# Designing a minibinder against nucleoredoxin

The target is nucleoredoxin from Cacopsylla melanoneura, possibly a single domain of it.

Target sequence: MSINSPICTSSPKISNIDQSVELLSSVSKFDLGGRCSRNGQERITFHTLTSSCQVLGLYFSAHWCPPCKAFTPQLIETYWTLKEEGRQFEIIFISSDRSETSYQTYLNCMPWLSIPYNHSTTRSSLATLYNIQGIPSLVLLSCKEKKNSKF

Starting binder: MEREFEDDDVRLRLPAESSGGLRPLAELEHYPDSSPYARARMQLLAQALIFEAFGMEPPEPAREVLDALRRR

Predicted complex (target, then binder):
């Protein structure tokens, strides 16, 4: 096979962050955790989330994972501490659960948002993008509103 | 720029700053063969990193655990 395969290399390169935005923006509606205080009728999209969020956590986890089950209660405590301090902190759970039932059971204990289980390609693409090799993993992102940044 | 701190139990990456709508602040990952001690360290590291993301002083013992990892 020829090394000169007709692969176009003139396409613009997209950073990991720009790819995250595209993947997260493709989610039409995030699931709510069972302990979430948001109104269940409120439609949450990535755009509405970032308009009111200062720090976003991407939480890679699974119900079958003992270290995750030990970690989640402490993350919940920190989450509420920041919320009680009036901080705009949000977490999106990205499940590695192996069934929708396991996913829903685990999500029911969480106070934050989640990528729907049936968006499996979005979940796996995010894990690949951040090179997630073990769980629990937490990625923290600043939701700085894009404006006249010269950078 | 990007800094990485690692021991037998955890890996912490502080990616380089970028412009745009989202800026990476920290990536924290738990190694799979961790002890109960390593699980506690992961919890405290996450707390400290979250507080720092908001410019808040992490409470003890979370602050000391993060400081100790950075000194390595």
């Amino acid at each position: 096979m020829s090394i000169n395969s007709p692969i176009c290399t003139s396409s613009p390169k997209i950073s990991n962050i720009d790819q995250s935005v595209e993947l997260l923006s493709s989610v039409s509606k995030f699931d709510l955790g069972g302990r979430c205080s948001r109104n269940g009728q409120e439609r949450i999209t990535f755009h509405t989330l970032t308009s009111s969020c200062q720090v976003l956590g991407l939480y890679f986890s699974a119900h079958w994972c003992p270290p995750c089950k030990a970690f989640t209660p402490q993350l919940i405590e920190t989450y509420w501490t920041l919320k009680e301090e009036g901080r705009q902190f949000e977490i999106i759970f990205i499940s590695s659960d192996r069934s929708e039932t396991s996913y829903q059971t685990y999500l029911n204990c969480m106070p934050w948002l989640s990528i729907p289980y049936n968006h499996s390609t979005t979940r796996s693409s995010l894990a690949t993008l951040y090179n997630i090799q073990g769980i629990p993993s937490l990625v923290l992102l600043s939701c700085k509103e894009k404006k006249n940044s010269k950078f | 720029m990007e800094r990485e701190f690692e021991d037998d139990d955890v890996r912490l990456r502080l990616p380089a700053e970028s412009s745009g709508g989202l800026r990476p602040l920290a990536e924290l990952e738990h190694y799979p063969d961790s002890s109960p001690y390593a699980r506690a360290r992961m919890q405290l590291l996450a707390q400290a990193l979250i507080f720092e993301a908001f410019g808040m002083e992490p409470p003890e013992p979370a602050r000391e655990v993060l400081d100790a990892l950075r000194r390595r």

Every structure here, and every verdict on whether a change helps binding, is computed rather than measured.

## 1. Proline at position 21

Problem: The binder's loop residue Gly21 only grazes the target's Ser142, Cys143 and Lys144. Does proline in its place undermine the starting design?

Solution: No, it is predicted to keep pace. Proline rests against the target's Val21, apparently to little benefit. The starting design remains the incumbent, the best so far.

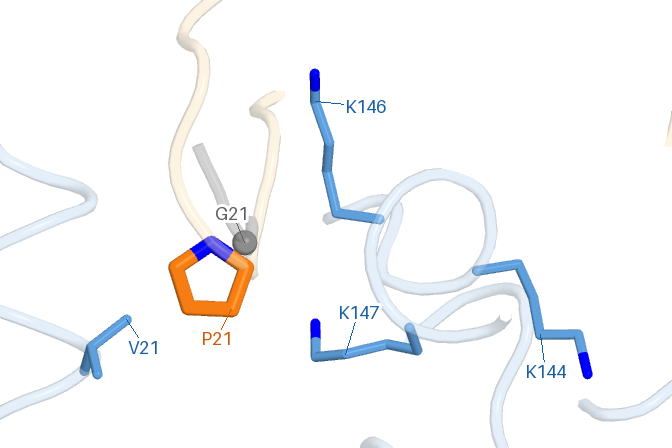
Proline (orange) in place of Gly21 (gray), with the target's Val21, Lys144, Lys146 and Lys147 in blue. In every panel, a dashed line is a polar contact in that particular model; only those that persist from model to model count as bonds in the text.

## 2. Leucine at position 30

Problem: His30, on the binder's third strand, touches the target's Pro67 and Pro136. Is a variant with leucine in its place a stronger or weaker binder?

Solution: Stronger, by prediction, and it becomes the incumbent. Leucine keeps both contacts and the backbone hydrogen bond to Pro136, while the binder's Leu28 backbone gains a bond to the target's Ser137. A nonpolar side chain probably suits the proline rings better.

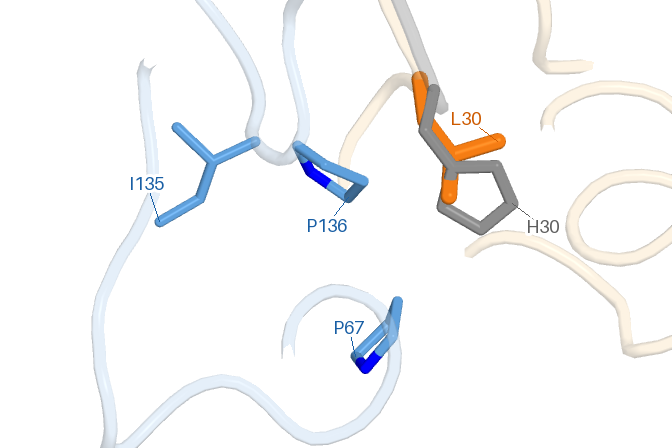
Leucine in place of His30, with the target's Pro67, Ile135 and Pro136.

## 3. Proline at position 21, with Leu30

Problem: The binder's Gly21 still just brushes the target's Ser142, Cys143 and Lys144. Would proline in its place be worth keeping in this background?

Solution: Yes, predicted binding improves, and Pro21 is carried forward. It only skims those residues and the target's Val21, so contacts do not explain the gain. Proline may stiffen the loop, though why that would help only now is unclear.

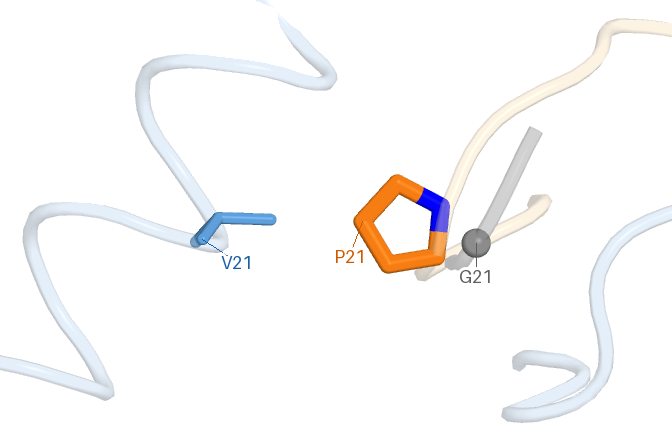
Proline in place of Gly21, with the target's Val21.

## 4. Phenylalanine at position 25

Problem: The binder's strand residue Leu25 lies against the target's Val55, Leu140, Leu141 and Ser142. Is phenylalanine in its place a help, a hindrance or neither?

Solution: Neither, in the prediction, so leucine stays. The ring meets the same residues and the backbone bond to Leu140 holds, suggesting that either hydrophobic side chain will serve.

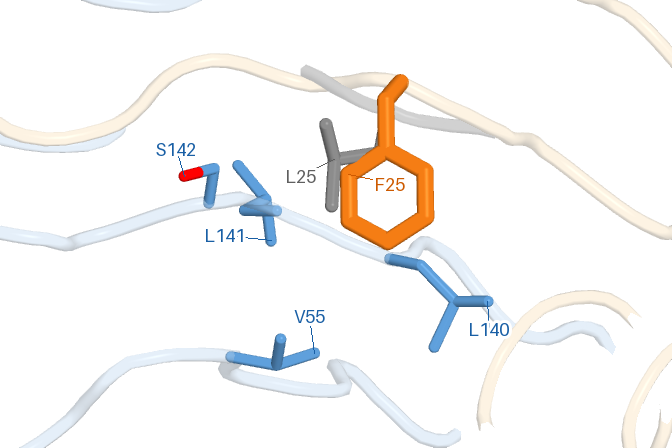
Phenylalanine in place of Leu25, with the target's Val55, Leu140, Leu141 and Ser142.

## 5. Leucine at position 29

Problem: The binder's strand residue Glu29 hydrogen-bonds to the backbone of the target's Gln133 and Gly134 and touches Ser137. Does leucine in place of Glu29 undermine the incumbent?

Solution: Yes, predicted binding falls sharply, and the change is dropped. Leucine hardly reaches the target's Tyr130, Ile132 and Ser137, and the binder's Leu28, Leu30 and Pro32 lose contacts too. The likely cause is that its side chain cannot hydrogen-bond.

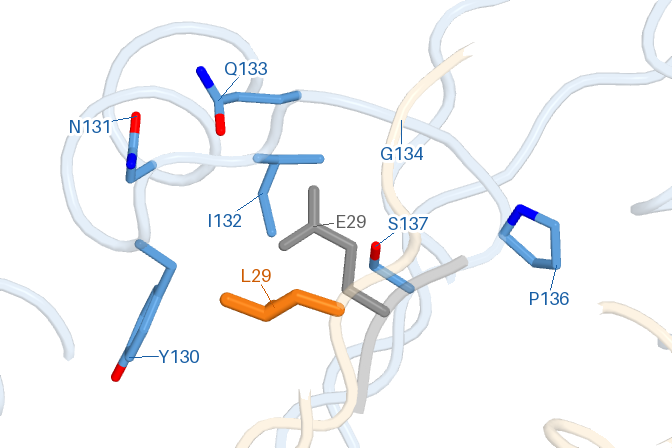
Leucine in place of Glu29, with the target's Tyr130, Ile132, Gln133, Gly134 and Ser137.

## 6. Valine at position 49

Problem: Leu49, in the binder's helix, makes only glancing contact with the target's Leu140. Does valine in its place make a stronger or weaker binder?

Solution: Neither: it is computed to be about on par, and leucine remains. Valine sits more firmly against Leu140, but the binder's Arg23 comes near the target's Lys146, and those like charges may offset any gain.

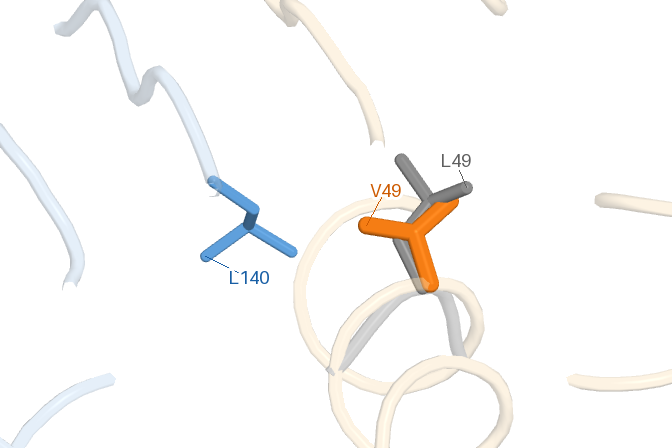
Valine in place of Leu49, with the target's Leu140.

## 7. Phenylalanine at position 28

Problem: The binder's strand residue Leu28 hydrogen-bonds through its backbone to the target's Ser137 and Leu138. Would phenylalanine in its place be worth keeping?

Solution: No, predicted binding declines steeply. The ring reaches the target's Leu138 and Leu140, but the Ser137 bond disappears, and the binder's Glu27, Leu30 and Pro32 lose contacts. The extra bulk may push the strand out of position.

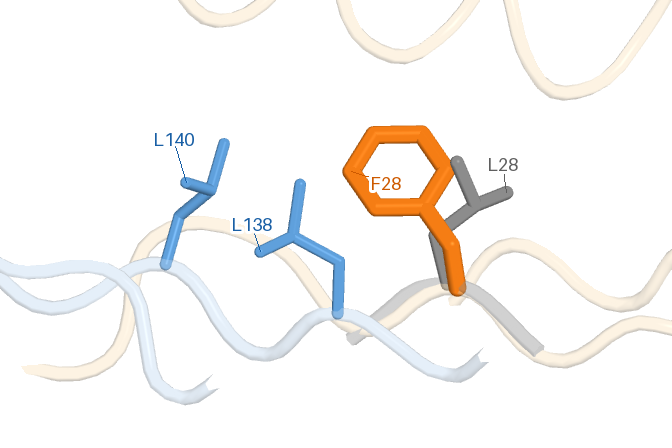
Phenylalanine in place of Leu28, with the target's Leu138 and Leu140.

## 8. Histidine at position 56

Problem: The binder's loop residue Met56 leans on the target's Leu82, Glu85 and Arg87. What is the verdict on histidine in its place: help, hindrance or neither?

Solution: Neither, really, as modelled, so methionine is retained. Histidine engages only Arg87, where a new hydrogen bond perhaps makes up for the lost packing.

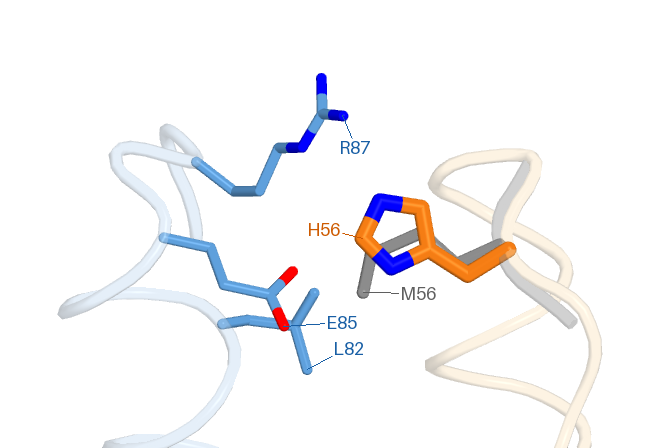
Histidine in place of Met56, with the target's Leu82, Glu85 and Arg87.

## 9. Threonine at position 29, phenylalanine at 42

Problem: The binder's Glu29 bonds to the target's Gln133 and Gly134, while its helix residue Met42 touches the target's Phe71 and Pro136. Do threonine in place of Glu29 and phenylalanine in place of Met42 undermine the incumbent?

Solution: No, they are predicted to build on it, and both are adopted. Threonine touches Gly134 and hydrogen-bonds to the target's Ser137, while phenylalanine keeps methionine's partners. A polar anchor and ring-against-ring packing could both contribute, but neither change can be credited alone.

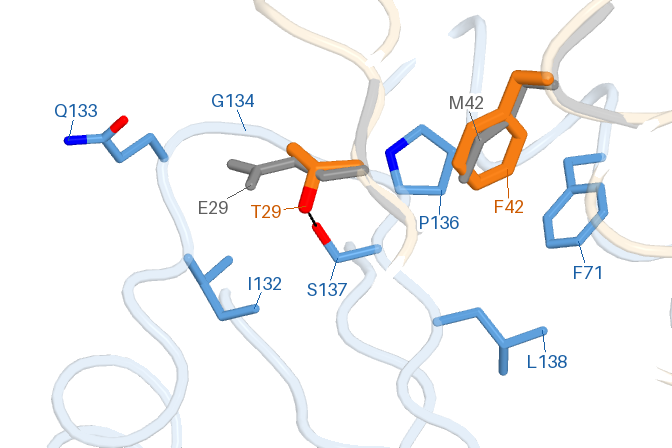
Threonine in place of Glu29 and phenylalanine in place of Met42, with the target's Phe71, Gln133, Gly134, Pro136 and Ser137.

## 10. Proline at position 22, isoleucine at 27

Problem: The binder's loop residue Leu22 nestles among the target's Val21, Phe46, Leu141 and Cys143, and its strand residue Glu27 meets the target's Tyr130 and Val139. Is binding stronger or weaker with proline in place of Leu22 and isoleucine in place of Glu27?

Solution: Predicted binding is about level, and neither is kept. Proline retains only Val21, while isoleucine keeps glutamate's partners. New hydrogen bonds from the binder's Arg11 and Arg13 to the target's Tyr130, Asn131 and Gln133 may compensate.

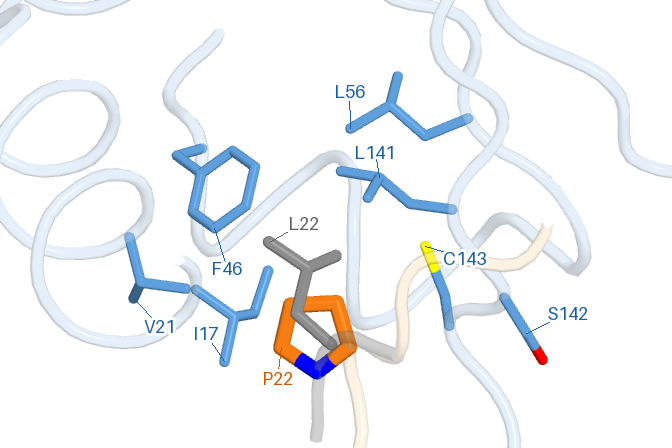
Proline in place of Leu22, with the target's Val21, Phe46, Leu141 and Cys143.

## 11. Tyrosine at position 43

Problem: The binder's helix residue Gln43 touches the target's Phe71. Would tyrosine in its place be worth adopting?

Solution: Not especially; predicted binding barely changes, and glutamine stays. Tyrosine also reaches the target's Gln74, but the binder's Leu30 slips off the target's Pro67, possibly an even trade.

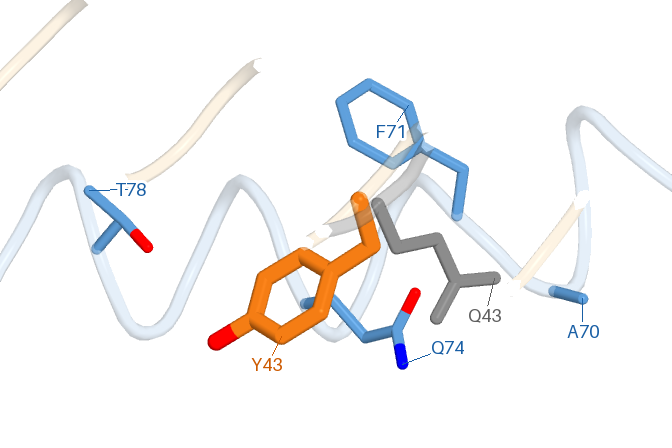
Tyrosine in place of Gln43, with the target's Ala70, Phe71, Gln74 and Thr78.

## 12. Lysine at position 20

Problem: The binder's loop residue Gly20 lightly brushes the target's Lys144 and Lys146. Does lysine in its place help, hinder or do neither?

Solution: It is a predicted hindrance and is discarded. The lysine finds no lasting partner, although the binder's Ser19 and Pro21 gain contacts. Repulsion from the target's lysines, or the loss of glycine's flexibility, may be responsible.

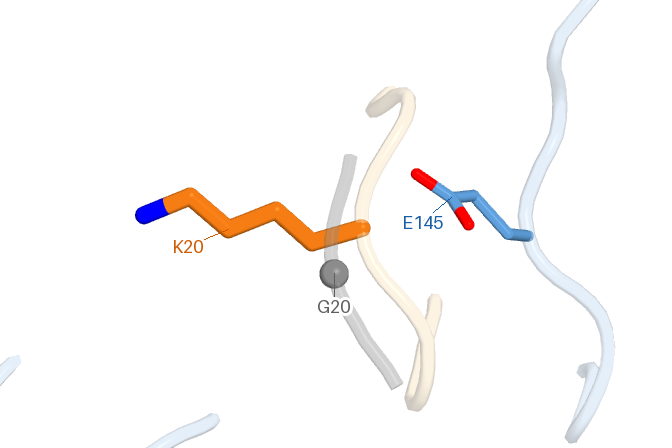
Lysine in place of Gly20, with the target's Glu145.

## 13. Glutamine at position 17

Problem: The binder's loop residue Glu17 has no consistent contact with the target. Does glutamine in its place undermine the incumbent?

Solution: No, it keeps pace in the prediction, and the incumbent stands. Glutamine is equally unengaged, so this charge probably matters little.

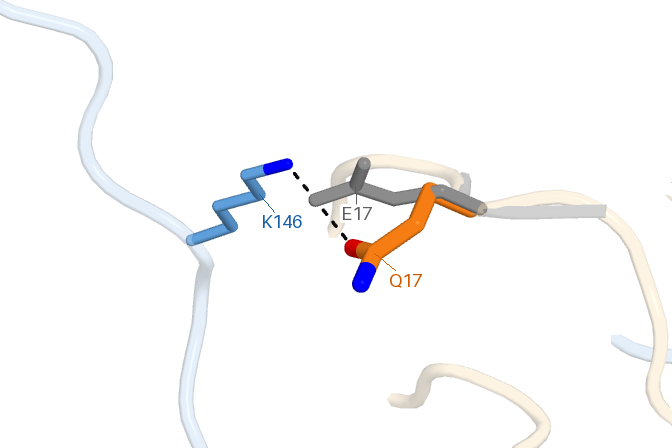
Glutamine in place of Glu17, with the target's Lys146.

## 14. Methionine at position 54

Problem: The binder's helix residue Phe54 sits among the target's Gln54, Val55, Leu82, Arg87, Gln88 and Phe89. Is a variant with methionine in its place stronger or weaker?

Solution: Neither; expected binding is similar, so phenylalanine remains. Methionine reaches the same residues, suggesting that nonpolar bulk matters more here than an aromatic ring.

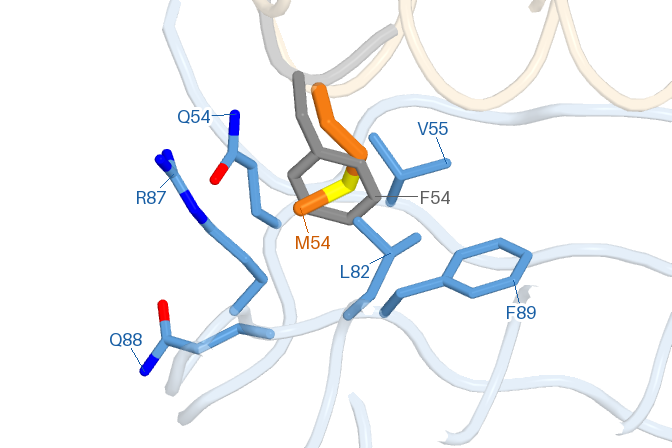
Methionine in place of Phe54, with the target's Gln54, Val55, Leu82, Arg87, Gln88 and Phe89.

## 15. Proline at position 43

Problem: The binder's Gln43 still rests on the target's Phe71. Would proline in its place be worth keeping?

Solution: Not especially; computed binding hardly moves, and it is set aside. Proline touches the target's Phe71 and Gln74, as tyrosine does. Since proline often disturbs helices, this position seems forgiving.

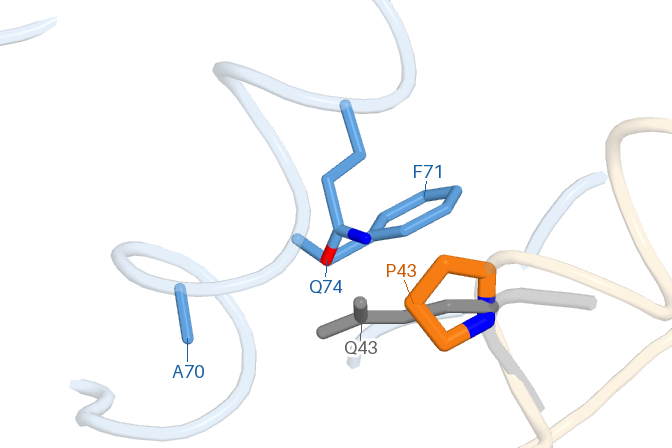
Proline in place of Gln43, with the target's Ala70, Phe71 and Gln74.

## 16. Tryptophan at position 30

Problem: The binder's Leu30 touches the target's Pro67 and Pro136 and pairs with the backbone of Ile135 and Pro136. Is tryptophan in place of Leu30 a help, a hindrance or neither?

Solution: A hindrance, by prediction, so leucine stays. Tryptophan touches both prolines and Ile135 but loses the Ile135 backbone bond, and the binder's Tyr31 leaves the target's Gln133. The large ring probably crowds this end of the strand.

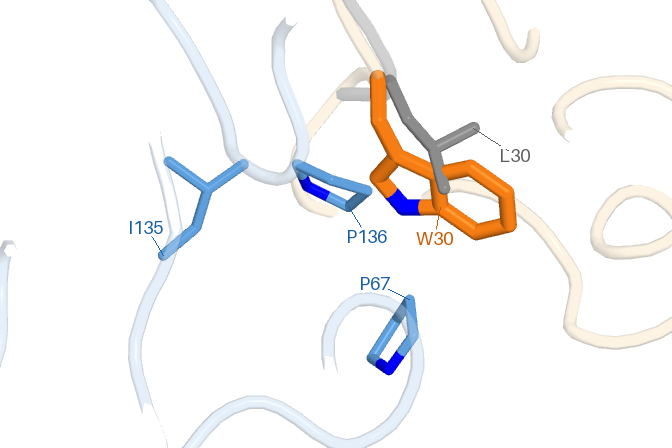
Tryptophan in place of Leu30, with the target's Pro67, Ile135 and Pro136.

## What this target wants

The best design carries Pro21, Thr29, Leu30 and Phe42. It is predicted to bind far better than the starting design, with a confidently modelled interface.

Its sequence: MEREFEDDDVRLRLPAESSGPLRPLAELTLYPDSSPYARARFQLLAQALIFEAFGMEPPEPAREVLDALRRR

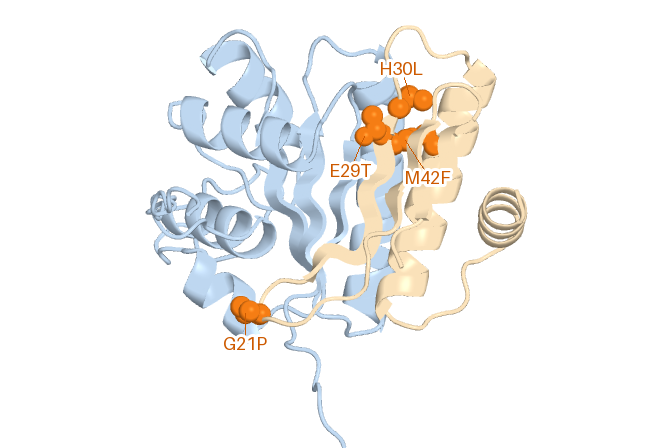
The whole complex, with the target in pale blue, the binder in pale orange and the changed side chains as orange spheres.

The predictions favor a binder strand, residues 23 to 30, whose backbone pairs with the target between Ile135 and Ser142. Along it, they prefer leucine at 28 and 30 and a hydrogen-bonding side chain at 29, and they accept leucine or phenylalanine at 25.

The favored design also covers the target's nonpolar surface with its helix: Phe42 lies on the target's Phe71 and Pro136, while Ile50 (never varied) and a large hydrophobic residue at 54 meet the target's Leu82 and Phe89. In the binder's loop, proline at 21 is favored once Leu30 is present. Binder positions 17, 43, 49 and 56 tolerate the changes tried.

The predictions argue against lysine at binder position 20, tryptophan at 30 and, most strongly, phenylalanine at 28 or leucine at 29.